Design review: a nanobody against a polymer-forming protein

Target, a polymer-forming protein or one domain of it: MNLFFEKRNSDVIIEADTKVMAEINGNLTVLPGAKLELTAPVQGDLILKKYSKASIGAEVNGIVYDEGASLEVAKNIEIQYQKMKI

Starting nanobody (VHH): EVQLVESGGGLVQPGGSLRLSCAASGFTVGDYWMSWVRQAPGKGLEWIGRIKSDGDIRYNPSLESLVTISRDNSKNTLYLQMNSLRAEDTATYYCARADRSGGPGIGTIDYWGQGTTVTVSS

Predicted complex (target, then binder):
Amino acid sequence: MNLFFEKRNSDVIIEADTKVMAEINGNLTVLPGAKLELTAPVQGDLILKKYSKASIGAEVNGIVYDEGASLEVAKNIEIQYQKMKI
Amino acid sequence: EVQLVESGGGLVQPGGSLRLSCAASGFTVGDYWMSWVRQAPGKGLEWIGRIKSDGDIRYNPSLESLVTISRDNSKNTLYLQMNSLRAEDTATYYCARADRSGGPGIGTIDYWGQGTTVTVSS
Repeated sequence: MNLFFEKRNSDVIIEADTKVMAEINGNLTVLPGAKLELTAPVQGDLILKKYSKASIGAEVNGIVYDEGASLEVAKNIEIQYQKMKI
Repeated sequence: EVQLVESGGGLVQPGGSLRLSCAASGFTVGDYWMSWVRQAPGKGLEWIGRIKSDGDIRYNPSLESLVTISRDNSKNTLYLQMNSLRAEDTATYYCARADRSGGPGIGTIDYWGQGTTVTVSS
């Protein structure tokens, strides 16, 4: 599990299992087979590629695009969600 | 039958302004989460912002200084005001409706408009 704790002002791509602990001021993409644990806000969109996994424990201010992923959303978090047709 | 029809797009000079409209039918716009989303040529979708049924508005921070979302419930219409337009704002602009059928805290987009095209060119 990679730990990501540096704030970023750009788009970010997750290629391996990662816990995001700092704000991302951009889009966040989770590649196939990677698992995201989100504990800090994403100001843009969250893109979940096929066979990815996400635990959404912080705000996603954009849209969560699900391209065939598995996701859980924490009780107090609201998201906008789009299932992508494959 | 639910329908969303965007209008107000066109050609505009850099630094100009446009107001886009999203006319809704088959539902009451104030009862749903409503979003604006855009797609530049050859690019993916980019979320602009959303208004919740209670009137709470949230924007994409990279666009917040350029856009204002409003809603007129008497006309069942959603608006996007855009100012200080730049060439990179050239895109097709869509409105979208979200319901909460996907579970607590999940706004599932179930309808998209056809889009209205904005071209920013000097």

The site is made of target strands and neighbouring loops. The binder's CDR3 lies alongside target Ile79 and Tyr81, hydrogen bonding backbone to backbone. CDR1 and CDR2 gather around target Glu78 and Gln80, while framework side chains cover target Asn61, Gly62, Ile63 and Tyr65 and reach Gln82.

Every structure and outcome here is a computed view of the interface, not a laboratory measurement. Residues are numbered sequentially along each chain, not by an antibody scheme. All replacements are in the binder, and each mutant is built on and compared with the template, the best design so far.

1. Trp33Asn replaces a CDR1 ring that rests on target Glu78 and Gln80. The predicted outcome for binding is a decline, and the template stays. The mutant has no reliable placement on the target, so its contacts are unknown. Asparagine is probably too small to cover the surface that the indole ring covers.

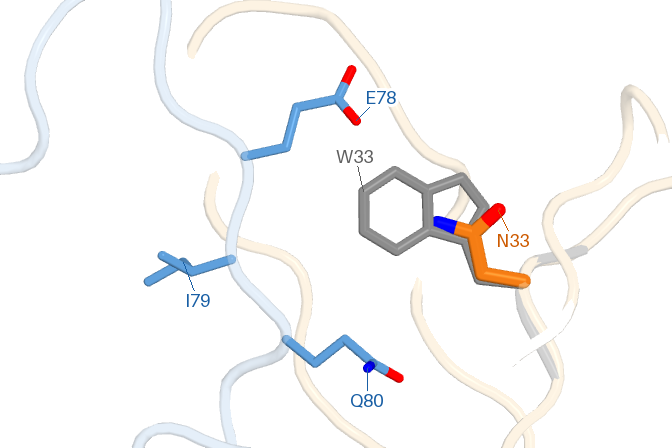
Trp33Asn overlaid on the template's pose, with the old side chain gray, the new one orange, and target Glu78, Ile79 and Gln80 blue. Here and below, any dashes link polar atoms that lie close in one sampled model; the text follows the consensus of the predictions, so the two can differ.

2. Arg58Tyr + Ile109Glu alters CDR2 and CDR3. Arg58 forms a salt bridge with target Glu59 and a hydrogen bond to Asn61, while Ile109 lies against target Ile63 and Gln82 and pairs with the backbone of Tyr81. This mutant is dropped, as it is predicted to bind worse. Its bound arrangement is uncertain. Either losing the salt bridge or putting a carboxylate beside nonpolar Ile63 could be responsible.

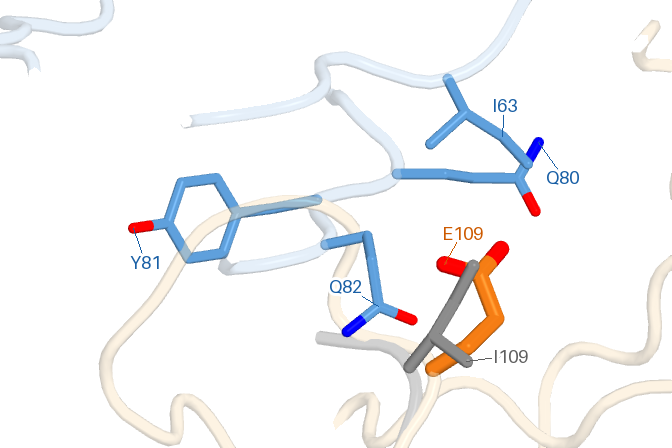
Ile109Glu overlaid on the template's pose, near target Ile63, Gln80, Tyr81 and Gln82.

3. Gly107Tyr adds a side chain to a CDR3 residue whose backbone pairs with target Ile79 and Tyr81. The replacement pushes predicted binding upward and enters the template. Tyr107 keeps the backbone bonds, leans on target Glu78 and hydrogen bonds to it. The gain probably comes from engaging a neighbour that glycine cannot reach, without disturbing the pairing.

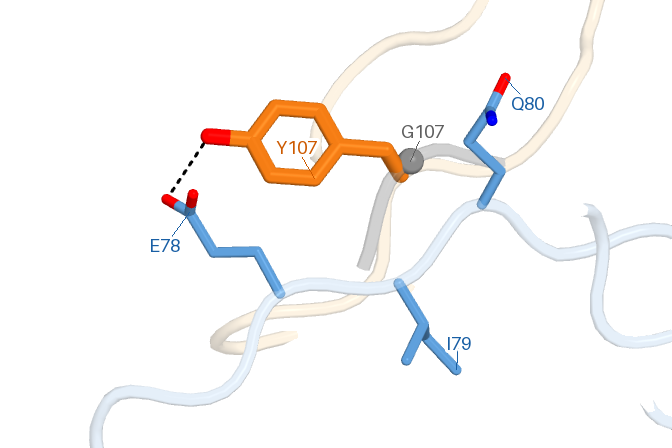
Gly107Tyr beside target Glu78, Ile79 and Gln80.

4. Thr108Met + Ile109Arg changes adjacent CDR3 residues, the first touching target Tyr81 and the second set against Ile63 and Gln82. Following these replacements, the binder is expected to bind far more weakly, and neither is kept. No dependable complex emerges. A long, charged arginine beside target Ile63 is a plausible cause, but methionine's share cannot be separated.

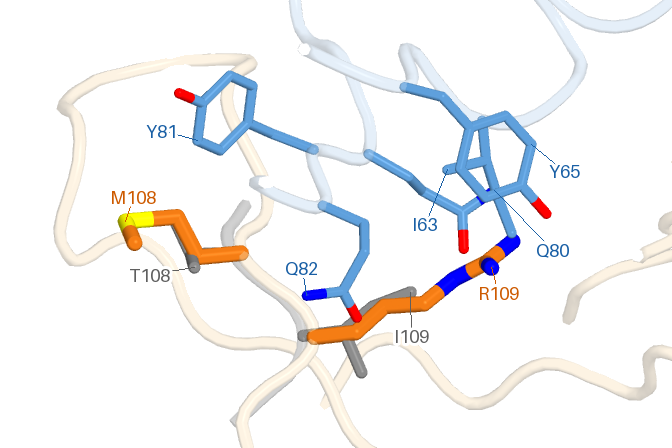
Thr108Met + Ile109Arg overlaid on the template's pose, with target Ile63, Tyr65, Tyr81 and Gln82.

5. Ser35Val + Arg50Leu changes the surroundings of target Gln80, which hydrogen bonds with Ser35 of CDR1 and lies against Arg50 of CDR2. The computed result is a steep decline in binding, so the template stands. The mutant cannot be placed with confidence. Both new side chains are nonpolar, which may leave the glutamine's amide poorly accommodated.

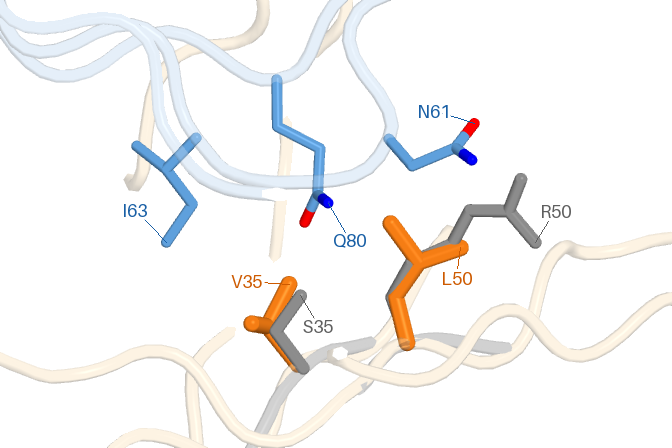
Ser35Val + Arg50Leu overlaid on the template's pose, with target Asn61, Ile63 and Gln80.

6. Ser35Leu replaces the hydroxyl that bonds to target Gln80, this time with binder Arg50 left in place. The mutant is set aside, with much worse predicted binding. There is no trustworthy pose to inspect. Leucine, like valine, cannot supply the hydrogen bond, and its bulk may crowd a space suited to serine.

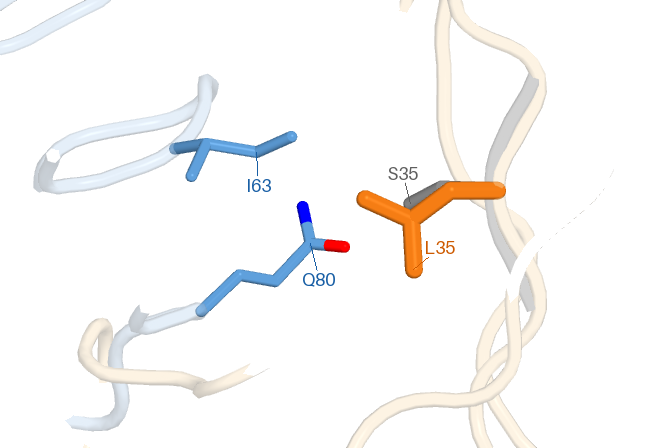
Ser35Leu overlaid on the template's pose, near target Ile63 and Gln80.

7. Arg50Leu alone replaces the arginine lying against target Gln80 and keeps binder Ser35. It pushes predicted binding sharply downward and is not retained. The pose is again unresolved, but this replacement is enough for a large loss without Ser35Val. Arginine's reach and polar tip probably suit the glutamine better than a shorter, branched hydrocarbon.

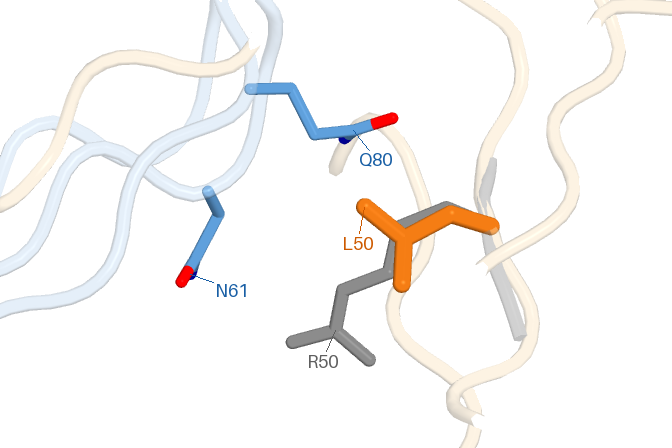
Arg50Leu overlaid on the template's pose, near target Asn61 and Gln80.

8. Thr108Ile exchanges the CDR3 threonine resting on target Tyr81 for a similarly branched, nonpolar residue. With this replacement, the binder is predicted to bind more strongly, and it becomes the template. Ile108 only grazes Tyr81, so the contacts do not explain the gain.

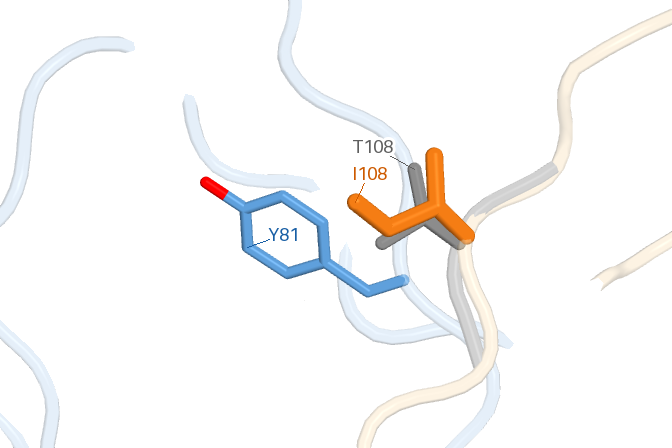
Thr108Ile next to target Tyr81.

9. Gly105Lys + Ile109Phe changes both ends of the paired CDR3 stretch. Gly105 bonds backbone to backbone with target Ile79, and the Ile109 side chain meets target Ile63 and Gln82. The modelled outcome is a large decline in binding, and the pair is discarded. No reliable contacts can be read. The loop may need glycine's compactness or flexibility at 105, though this mutant alone cannot rule out the phenylalanine.

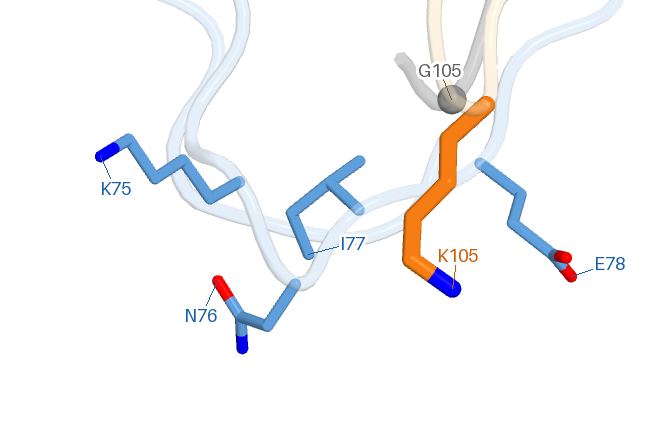
Gly105Lys with target Lys75, Asn76, Ile77 and Glu78.

10. Trp33Arg puts a positive charge where the indole covers target Glu78 and Gln80. This mutant is dropped, since it is predicted to bind far worse. Arg33 does form a salt bridge with Glu78 and still touches Gln80. The charge pair apparently cannot stand in for a broad, rigid ring, perhaps because binder Lys52 already offers that glutamate a partner.

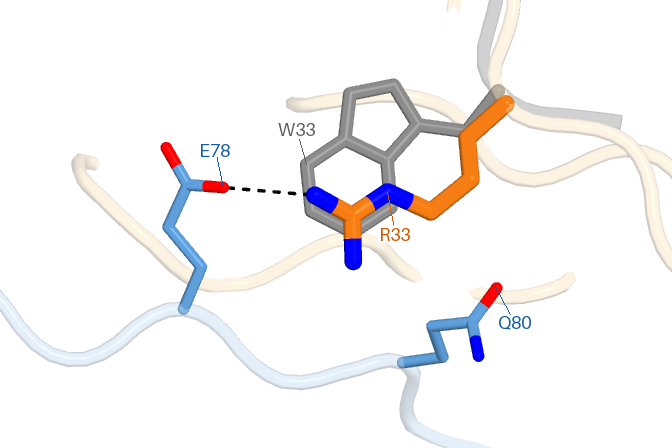
Trp33Arg facing target Glu78 and Gln80.

11. Gly103Arg + Ile108Ala replaces a CDR3 glycine with no consistent target contact and the isoleucine that skims target Tyr81. Together they push predicted binding strongly upward, and both join the template. Arg103 hydrogen bonds to the backbone of target Leu71, while Ala108 stays in marginal contact with Tyr81. The added anchor is a plausible source of the gain, but neither replacement is tested alone.

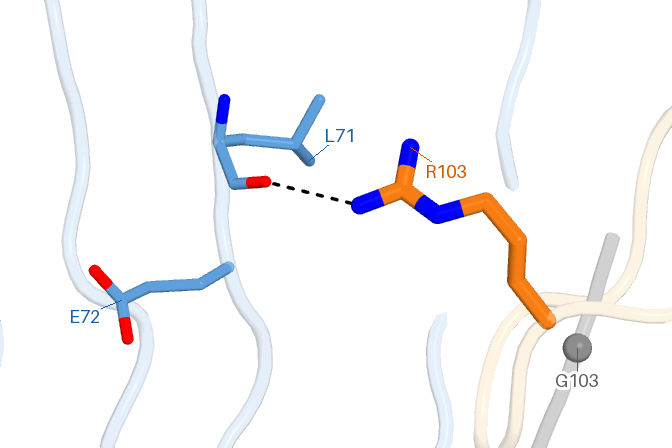
Gly103Arg with target Leu71 and Glu72.

12. Trp33Arg is now made on the updated template, where the tryptophan still lies over target Glu78 and Gln80. Following the replacement, expected binding is again far weaker, and Trp33 stays. Arg33 makes the salt bridge to Glu78 but does not pack against Gln80, and binder Tyr107 loses its hydrogen bond to Glu78. The repeated loss suggests that the ring's shape matters more here than complementary charge.

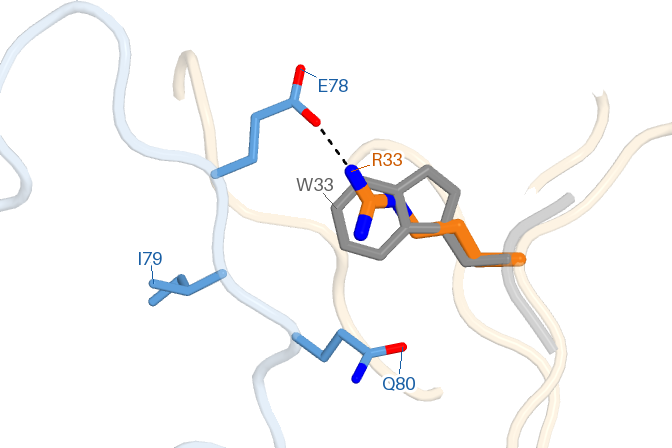
Trp33Arg with target Glu78, Ile79 and Gln80.

13. Tyr107Phe + Ile109Phe removes the hydroxyl from the ring that bonds to target Glu78 and enlarges the side chain against target Ile63 and Gln82. The predicted outcome is essentially no change in binding, so the template is retained. Phe107 keeps its packing and backbone pairing, but the hydrogen bond to Glu78 goes, as does the salt bridge from binder Lys52. Phe109 extends its packing to target Gln80 and Tyr81. Losses and gains may cancel. That Phe109 is tolerated here also points toward Gly105Lys as the likelier problem in mutant 9.

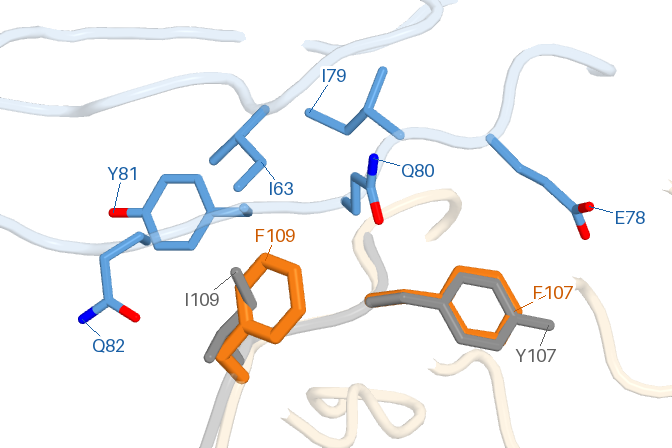
Tyr107Phe + Ile109Phe with target Ile63 and the stretch from Glu78 to Gln82.

14. Ile109Leu moves the branch point of the side chain that meets target Ile63 and Gln82. The mutant is not kept, as its computed binding is worse. Leu109 has the same partners, including the backbone of target Tyr81, and binder Trp33 even gains contact with target Ile79 and a hydrogen bond to Gln80. The contacts do not account for the decline, though isoleucine's stronger preference for an extended backbone might contribute.

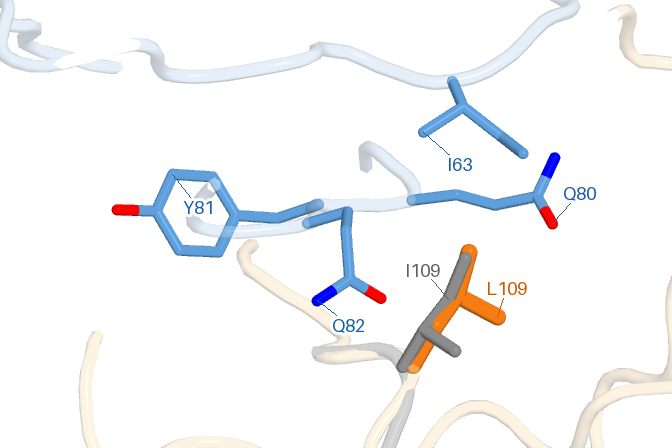
Ile109Leu among target Ile63, Gln80, Tyr81 and Gln82.

15. Arg103Ile + Ala108Phe replaces the arginine bonded to the backbone of target Leu71 and the alanine at the edge of target Tyr81. The pair drives predicted binding far downward and is rejected. Ile103 finds no lasting partner, Phe108 settles against Tyr81, and binder Trp112 loses its packing on target Gln82. The missing arginine bond may be the cause, or the bulky ring may shift the neighbouring interface.

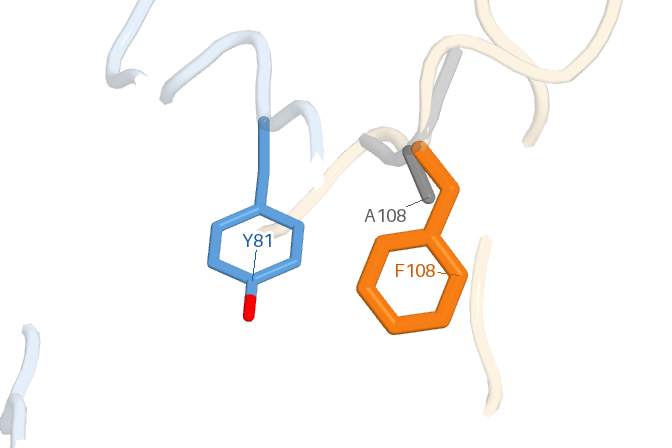
Ala108Phe next to target Tyr81.

16. Arg58Lys + Tyr107Asp changes the arginine that hydrogen bonds to target Asn61 and the tyrosine that holds target Glu78. After these replacements, the binder is modelled to bind much more weakly, and the template is unchanged. Its position on the target is uncertain. Aspartate removes the ring and probably repels Glu78, although the shorter lysine could also cost the bond to Asn61.

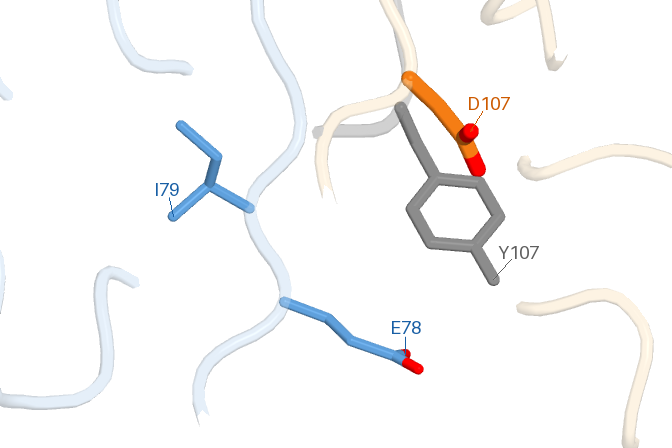
Tyr107Asp with target Glu78 and Ile79.

17. Trp33Lys + Tyr107Arg puts positive charges in place of the rings that flank target Glu78, with Trp33 also covering Gln80. The expected outcome is a large decline in binding, and neither is carried forward. No convincing pose results. Their effects cannot be separated, but the result fits Trp33Arg in suggesting that flexible cations are poor substitutes for aromatic surface here.

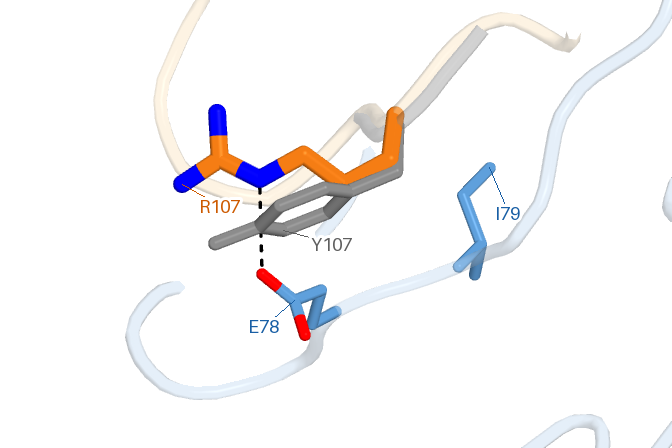
Tyr107Arg with target Glu78 and Ile79.

The best design overall is mutant 11, which differs from the start by Gly103Arg + Gly107Tyr + Thr108Ala. It is predicted to bind far better than the starting nanobody, and its interface is modelled with confidence.

Final sequence: EVQLVESGGGLVQPGGSLRLSCAASGFTVGDYWMSWVRQAPGKGLEWIGRIKSDGDIRYNPSLESLVTISRDNSKNTLYLQMNSLRAEDTATYYCARADRSGRPGIYAIDYWGQGTTVTVSS

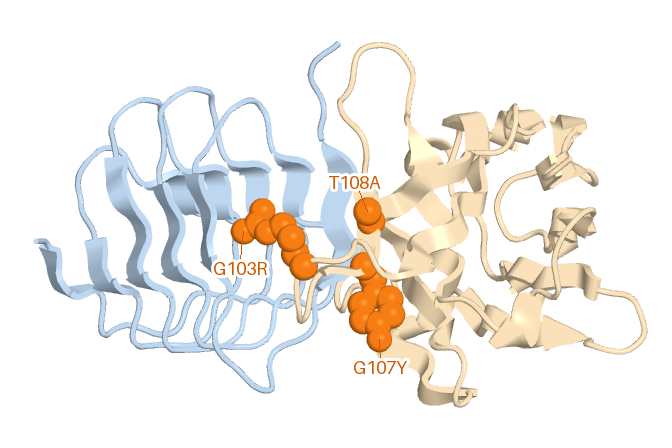
The whole final complex, with the target pale blue, the binder pale orange, and the side chains that differ from the start as orange spheres.

The predictions favor a binder whose CDR3 backbone pairs with target Ile79 and Tyr81 through positions 105, 107 and 109, with binder Ile106 nestled against target Val73, Ile79 and Tyr81. Glycine is the safer choice at 105. Position 107 is best served by tyrosine, which both covers and hydrogen bonds to target Glu78. At 109, isoleucine is preferred to leucine, and phenylalanine is tolerated alongside Phe107. Arginine at 103, reaching the backbone of target Leu71, is favored together with alanine at 108, where closer contact with target Tyr81 does not track with better predicted binding.

Around target Glu78 and Gln80, the predictions favor the broad ring of binder Trp33, the small hydroxyl of Ser35 and the long, polar Arg50, each supported by a single replacement. Binder Arg58 is worth keeping for its bond to target Asn61, though it is changed only in pairs. Binder Leu45, Trp47, Lys52 and Trp112 also contact the target but are never varied.

The replacements to avoid are nonpolar side chains at 35 and 50, and asparagine or a positive charge at 33, even when a salt bridge to target Glu78 forms. On the weaker evidence of paired replacements, the predictions also disfavor charged residues at 105, 107 and 109.